# Nanobody mutations against the transcriptional antiterminator Rof

The nanobody covers a surface of Rof, a transcriptional antiterminator from Pleurocapsales, that is built from both strands and helices. The strands present a tryptophan, a lysine and a run of acidic side chains, while an adjoining helix adds a leucine and a histidine.

Rof sequence: MSNYTPVSCELYDHLEAIATLKQECSLTYKQENGQWAKARGKIVDVYAADGADWCKLSDDTVIRLDQIEDFESN

Starting nanobody: QVQLVESGGGLVQPGGSLRLSCAASGFTLSKAINYWVRQAPGKGPEWLSHMSRSGYIVKYTDSVKGRFTISRDNAKNTLYLQMNSLKPDDTAVYYCVALDVDNGLREYWGQGTQVTVSS

Predicted starting complex, target first:
Amino acid sequence: MSNYTPVSCELYDHLEAIATLKQECSLTYKQENGQWAKARGKIVDVYAADGADWCKLSDDTVIRLDQIEDFESN
Amino acid sequence: QVQLVESGGGLVQPGGSLRLSCAASGFTLSKAINYWVRQAPGKGPEWLSHMSRSGYIVKYTDSVKGRFTISRDNAKNTLYLQMNSLKPDDTAVYYCVALDVDNGLREYWGQGTQVTVSS
């Protein structure tokens, strides 16, 4: 696992708000192999583990917050 | 036709500053993830900084953090890179890249602008 760089409080709080409001969102993120990916769904959890912050989507996709490069919500 | 055109490159002494511009036509920059990438001679591309569609996410690679600032003027459909405290290692061709999230993550690249930092 690469070293985690904490994301801004503004981004963290925005993702938690999206999760709390149960909004559908699209996340564009960079995978560990350097390739871009998209995920769409609701954020069901935003949490800290293993020295990093994570979000989990309704399809069980787990993304480390510093991998997120773009998002859009309803 | 999507077109990205970089400008503002040139020769500058160490410690100097340059501001790069990337004017887009044929699509709206704020509908794409916008990147600055550079390529030095004999090296692969290095992603320097990006800005999300909304602007909520702005990131920098460690080698430029604190020296370079990405910004975007949505009214002018133009992306900028303010480069301060330039070093010889910053010598490269600098590219503007737009990643079209709604079109299969397609990348559109400019032709690049040369930055040379030398005394």
């Amino acid at each position: 696992m690469s070293n985690y760089t904490p994301v801004s409080c503004e981004l963290y709080d925005h993702l938690e708000a999206i999760a709390t409001l149960k909004q559908e969102c699209s996340l564009t993120y960079k995978q560990e192999n350097g390739q871009w990916a998209k995920a769409r769904g609701k954020i069901v959890d935003v949490y800290a583990a293993d020295g990093a912050d994570w979000c989990k989507l309704s399809d069980d996709t787990v993304i480390r917050l510093d991998q997120i490069e773009d998002f859009e919500s309803n | 036709q999507v077109q990205l055109v970089e400008s503002g490159g040139g020769l500058v002494q160490p410690g100097g500053s340059l501001r790069l511009s990337c004017a887009a036509s044929g699509f709206t920059l704020s509908k794409a993830i916008n990147y600055w990438v550079r390529q030095a001679p004999g090296k692969g591309p290095e992603w320097l900084s990006h800005m999300s569609r909304s602007g909520y996410i702005v990131k920098y690679t460690d080698s430029v953090k604190g020296r370079f600032t990405i910004s975007r003027d949505n009214a002018k459909n133009t992306l900028y890179l303010q480069m301060n405290s330039l070093k010889p290692d910053d010598t490269a061709v600098y590219y503007c890249v737009a990643l079209d999230v709604d079109n299969g993550l397609r990348e559109y690249w400019g032709q690049g602008t040369q930055v040379t930092v030398s005394s």

Numbering is sequential along each chain and follows no antibody scheme. All structures and changes in binding here are computed, not measured.

## Gly104 to Asp

Changing Gly104 to Asp in the nanobody's CDR3 is predicted to improve binding greatly, and this becomes the best design so far. Neither residue keeps a lasting contact with Rof, so direct contacts do not explain the gain. Elsewhere, nanobody Tyr56 gains packing and a hydrogen bond to the backbone at Rof Glu10. Nanobody His50 shifts its hydrogen bond to the backbone of Rof Glu69, and Val101 stops resting against Rof Lys38. Replacing a flexible glycine may steady the loop.

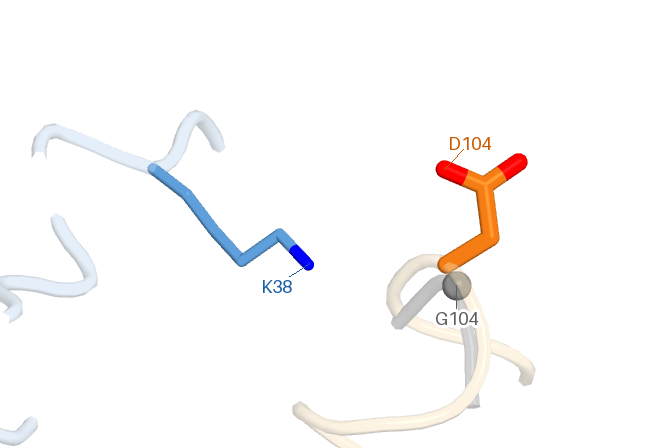
Gly104 to Asp near Rof Lys38, with the old residue in gray, the new in orange and the target in blue. Only one of the repeated predictions is pictured each time, with dashes for its possible hydrogen bonds; the text goes by what most predictions agree on, which may be fewer bonds.

## Ile57 to Arg

Ile57 to Arg, in CDR2, is predicted to impair binding severely and is dropped. The isoleucine lies against Rof Leu11, Ile68 and Phe71, a hydrophobic patch. The mutant cannot be placed reliably on the target, but a long, charged side chain probably suits that patch poorly.

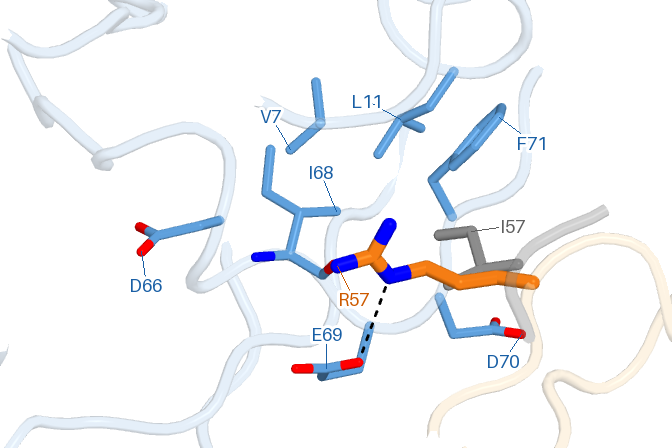
Ile57 to Arg, with Rof Leu11, Ile68 and Phe71.

## Val101 to His

Predicted binding is impaired by Val101 to His in CDR3, so valine stays. Both residues hydrogen-bond through their backbone to Rof Lys38, and histidine also leans against that lysine. The contacts give no clear reason for the loss, a reminder that extra contact need not help.

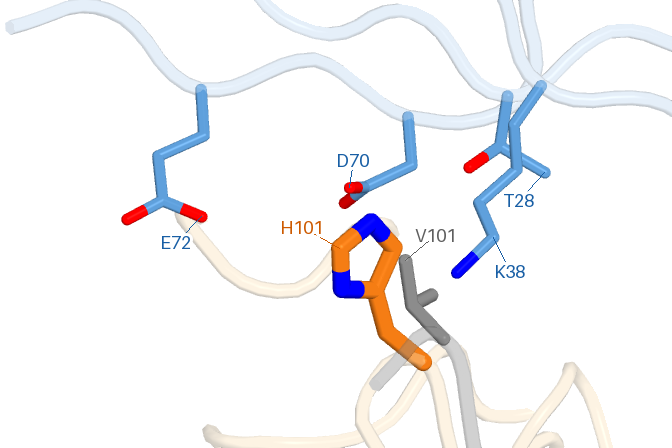
Val101 to His, with Rof Thr28, Lys38, Asp70 and Glu72.

## Leu105 to Phe

The CDR3 mutation Leu105 to Phe is predicted to impair binding sharply and is not kept. Leucine spans Rof Trp36, Ala37 and Lys38, whereas phenylalanine misses the lysine. Nanobody Asp102 gains a salt bridge to that lysine, but Rof Trp36 loses its hydrogen bond with nanobody Tyr35 and its packing with Trp47 and Glu107. The rigid ring may crowd the side chains gathered around the target's tryptophan.

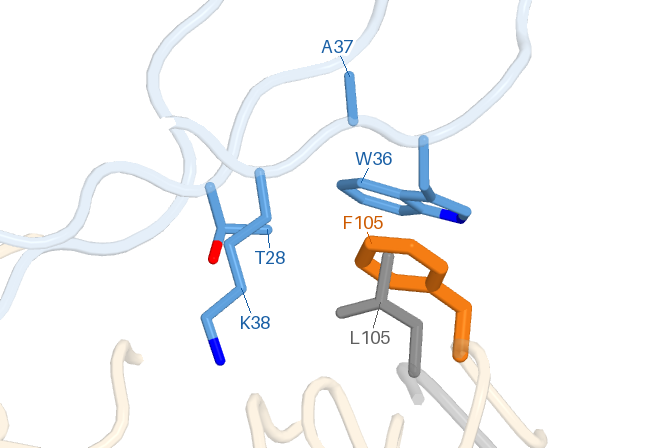
Leu105 to Phe, with Rof Trp36, Ala37 and Lys38.

## Tyr35 to Leu

With Tyr35 to Leu in CDR1, predicted binding is heavily impaired, and tyrosine is retained. Tyrosine both touches and hydrogen-bonds to Rof Trp36 and Glu69, while leucine only grazes the tryptophan. The site seems to need the ring's reach and the hydroxyl at its tip, which a shorter hydrocarbon cannot supply.

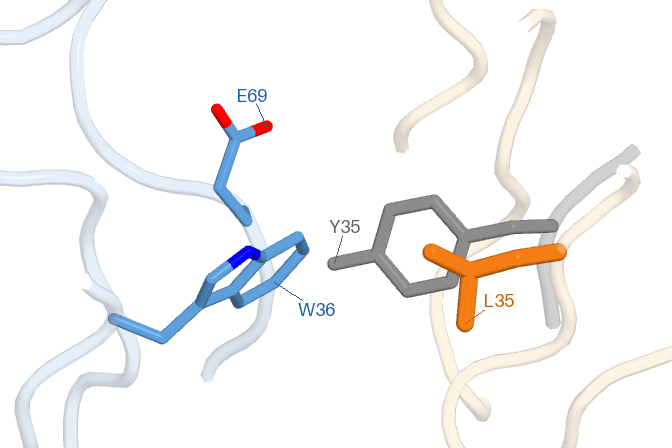
Tyr35 to Leu, with Rof Trp36 and Glu69.

## Tyr56 to Arg

Tyr56 to Arg, in CDR2, is predicted to impair binding greatly and is discarded. Tyrosine covers Rof Glu10, Leu11, His14 and Phe71 and hydrogen-bonds to the Glu10 backbone. Arginine keeps only the His14 contact, and nanobody Tyr35 loses its hydrogen bonds to Rof as well. This helical surface may prefer an uncharged side chain that packs closely.

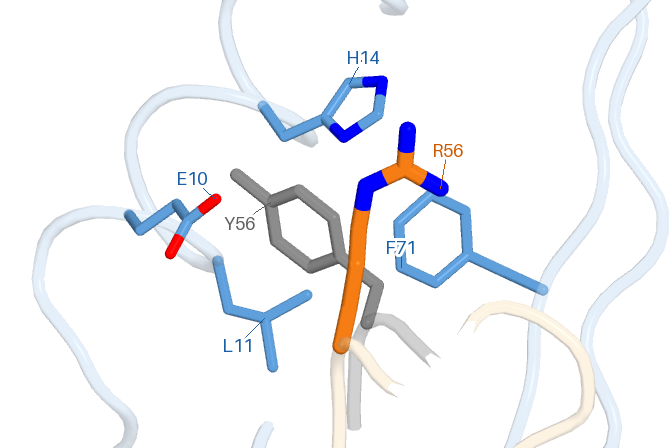
Tyr56 to Arg, with Rof Glu10, Leu11, His14 and Phe71.

## Ser52 to Asp

Mutating Ser52 to Asp in CDR2 is expected to impair binding, so serine remains. Both residues sit against Rof Asp70, but aspartate brings a negative charge next to the target's own. Repulsion probably outweighs its new hydrogen bond to the backbone of Rof Phe71. Nanobody Tyr35 also loses its hold on Rof Trp36.

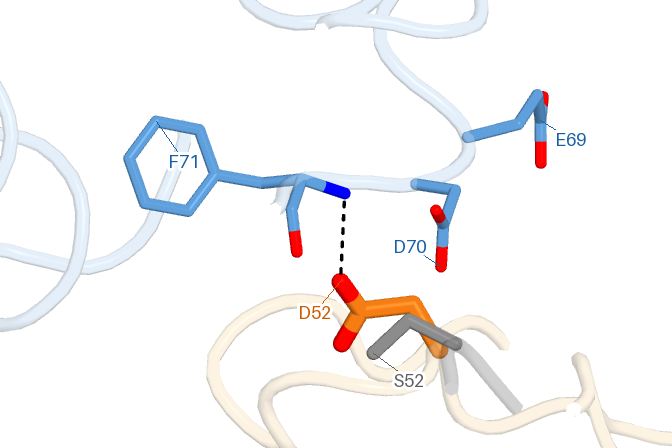
Ser52 to Asp, with Rof Glu69, Asp70 and Phe71.

## Ile33 to Gln

A large impairment of binding is predicted for Ile33 to Gln in CDR1, and the mutation is dropped. Either side chain meets Rof Thr28 and Asp70, so the local contacts do not explain the result. Farther away, nanobody Lys59 gains a salt bridge to Rof Glu69, while Tyr56 loses contacts with the target's helix. Branched, nonpolar isoleucine may seat the nanobody better than flexible, polar glutamine.

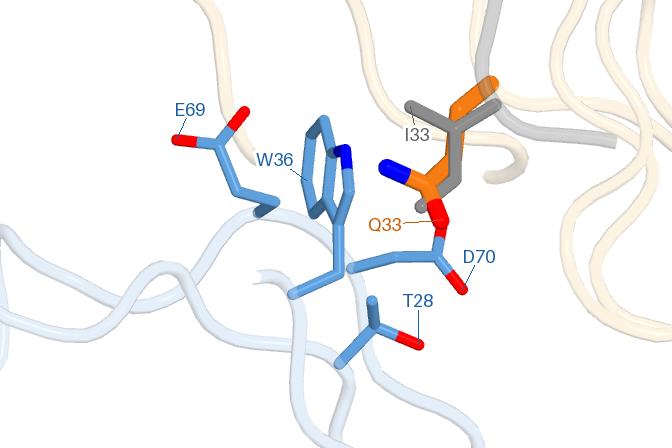
Ile33 to Gln, with Rof Thr28, Trp36, Glu69 and Asp70.

## Tyr35 to Ser

Tyr35 to Ser is predicted to impair binding, leaving the best design so far unchanged. Serine makes no lasting contact with Rof, giving up tyrosine's packing and hydrogen bonds at the target's Trp36 and Glu69. Together with the leucine design, this suggests that neither a short hydroxyl side chain nor hydrophobicity alone replaces tyrosine.

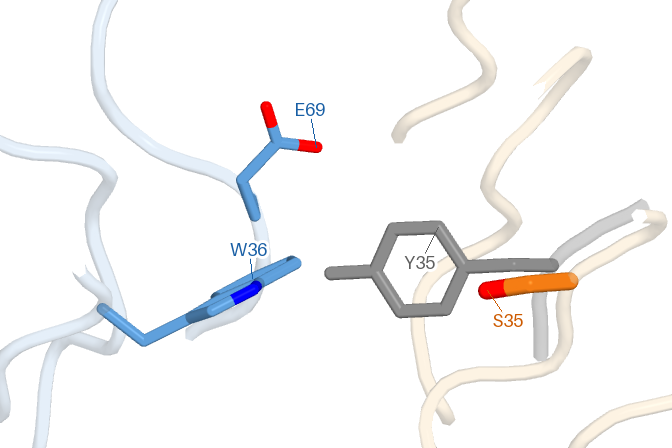
Tyr35 to Ser, with Rof Trp36 and Glu69.

## Glu107 to Gly

In CDR3, Glu107 to Gly impairs modelled binding and is not carried forward. Glutamate rests against Rof Trp36, and glycine has no side chain to do so. A charged residue can pack through its methylene groups, and losing that surface, or loosening the loop, may account for the outcome.

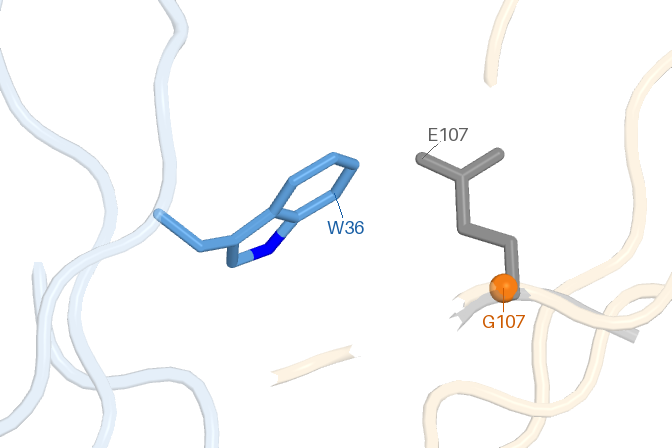
Glu107 to Gly, with Rof Trp36.

## Leu99 to Phe

Leu99 to Phe, also in CDR3, is predicted to impair binding, so leucine stays. Both residues contact Rof Trp36, but with phenylalanine that tryptophan loses its hydrogen bond to nanobody Tyr35 and its contact with framework Trp47. The larger ring appears to fit at its neighbors' expense.

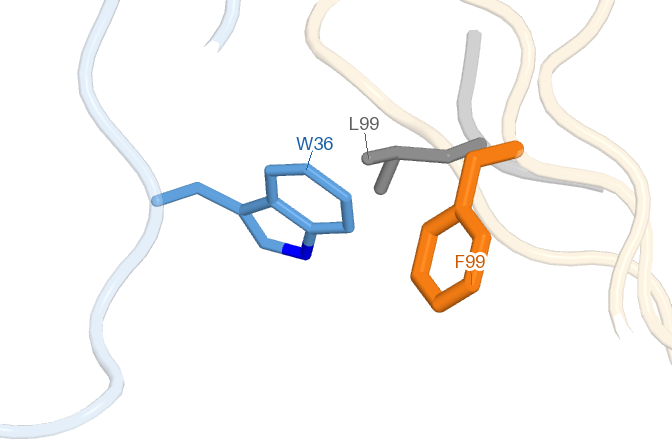
Leu99 to Phe, with Rof Trp36.

## Leu99 to Tyr

The design with Leu99 to Tyr has severely impaired predicted binding and is set aside. It yields no dependable model of the complex, so the fate of the contact with Rof Trp36 is unknown. Both aromatic replacements are consistent with a space too tight for a ring.

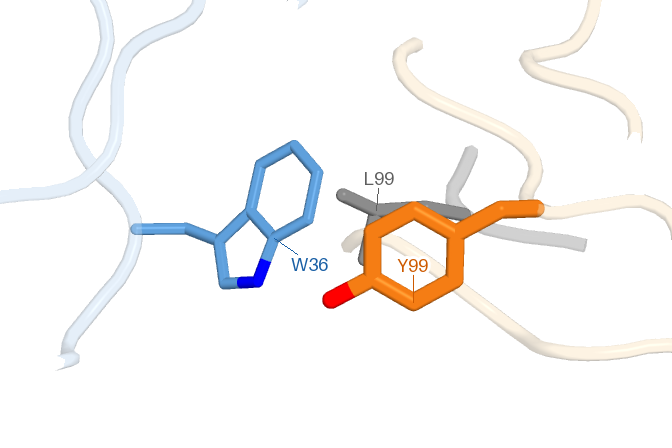
Leu99 to Tyr, with Rof Trp36.

## Arg53 to Ile

Changing Arg53 to Ile in CDR2 is predicted to impair binding greatly, and arginine is kept. Arginine lies along Rof Asp70 and Glu72, forms salt bridges with them, and hydrogen-bonds to that aspartate through its own backbone. The mutant's placement is uncertain, but isoleucine cannot pair with these acidic groups, which is the likely cost.

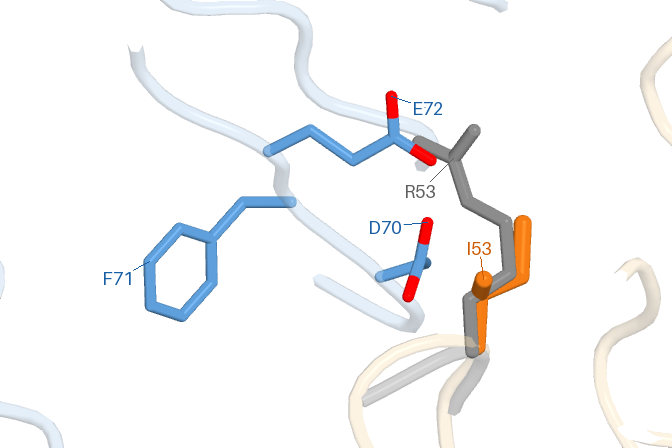
Arg53 to Ile, with Rof Asp70, Phe71 and Glu72.

## His50 to Asn

His50 to Asn, in CDR2, is predicted to improve binding and joins Asp104 in the best design so far. Histidine presses against Rof Glu69 and hydrogen-bonds to its backbone, whereas asparagine only brushes it. Nanobody Ile57 gains contact with Rof Asp70. The smaller residue may let its neighbors settle, though the contacts do not clearly explain the gain.

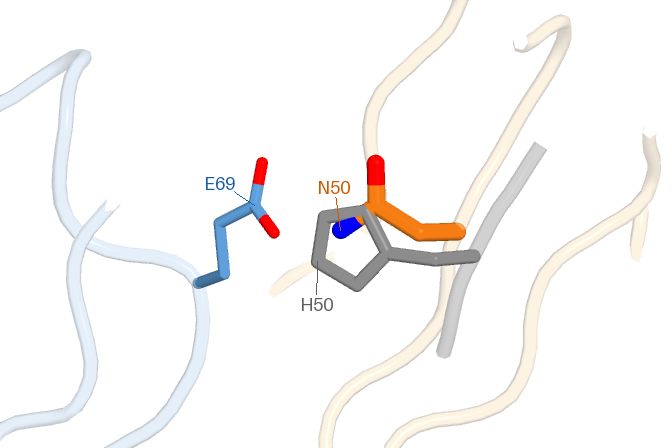
His50 to Asn, with Rof Glu69.

## Ile57 to His

On this new background, Ile57 to His is predicted to impair binding sharply and is dropped. Histidine still meets Rof Leu11 and Phe71 and adds a hydrogen bond to Rof His14, but loses the target's Asp70. Other polar contacts appear, while nanobody Tyr35 loses its hydrogen bond to Rof Trp36. As with arginine, a polar group seems a poor match for the hydrophobic patch.

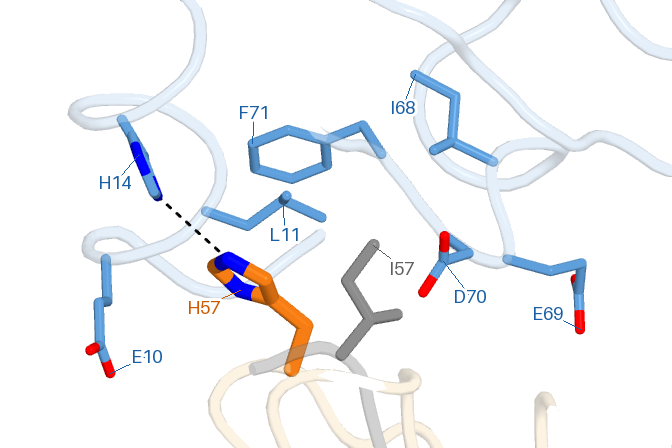
Ile57 to His, with Rof Leu11, His14, Asp70 and Phe71.

## Tyr56 to Ile

Predicted binding improves with Tyr56 to Ile, and the mutation is kept. Isoleucine preserves the packing against Rof Glu10, His14 and Phe71, giving up tyrosine's contact with Rof Leu11 and its hydrogen bond, here made to Rof His14. Neighboring Ile57 gains contact with Rof Glu69. Compact, nonpolar packing seems to matter more at this position than hydrogen bonding, which also fits the arginine result.

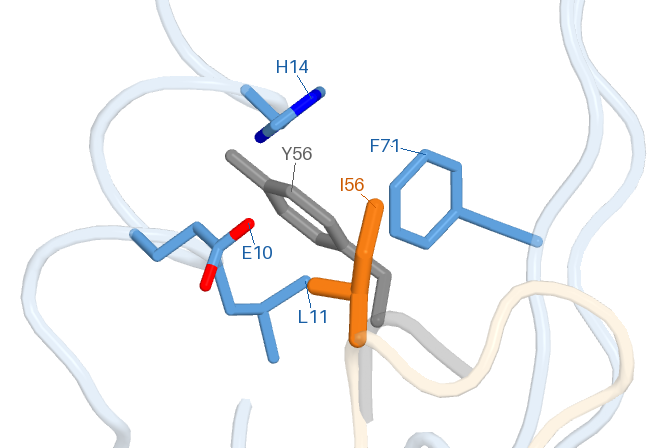
Tyr56 to Ile, with Rof Glu10, Leu11, His14 and Phe71.

## His50 to Asn, Tyr56 to Ile and Gly104 to Asp together

The best design overall carries these three mutations and is predicted to bind far better than the starting nanobody, with a confidently modelled interface.

Its sequence: QVQLVESGGGLVQPGGSLRLSCAASGFTLSKAINYWVRQAPGKGPEWLSNMSRSGIIVKYTDSVKGRFTISRDNAKNTLYLQMNSLKPDDTAVYYCVALDVDNDLREYWGQGTQVTVSS

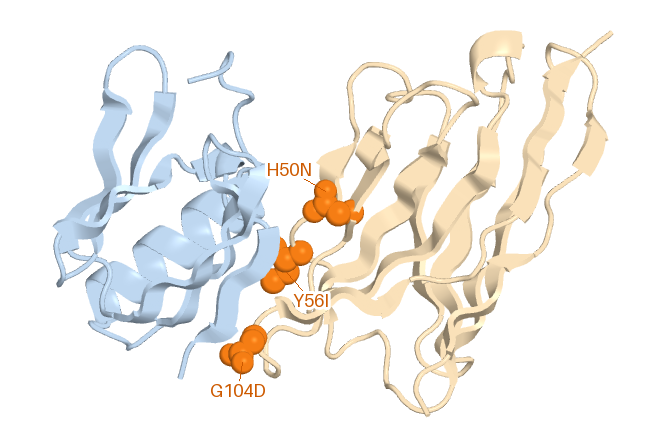
The whole complex, with Rof in pale blue, the nanobody in pale orange and its Asn50, Ile56 and Asp104 side chains as orange spheres.

## What the predictions favor against Rof

Around Rof Trp36, the predictions favor a close-fitting group of nanobody side chains: Tyr35, Trp47, Leu99, Leu105 and Glu107. The tyrosine also reaches Rof Glu69. Shortening positions 35 or 107 is disfavored, as is replacing either leucine with an aromatic residue.

Along Rof's acidic strand, the modelled interface uses positive charge, with nanobody Arg53 pairing with the target's Asp70 and Glu72, and nanobody Lys59 with its Glu69. Nearby, the binder fares better with small, neutral Asn50 and Ser52 and nonpolar Ile33. An acidic residue at 52 is best avoided.

Where Rof's helix meets its Phe71, isoleucine is favored at nanobody positions 56 and 57, while arginine at either, or histidine at 57, is strongly disfavored. In CDR3, the predictions prefer valine to histidine at 101, and strongly prefer aspartate to glycine at 104 even without a lasting target contact.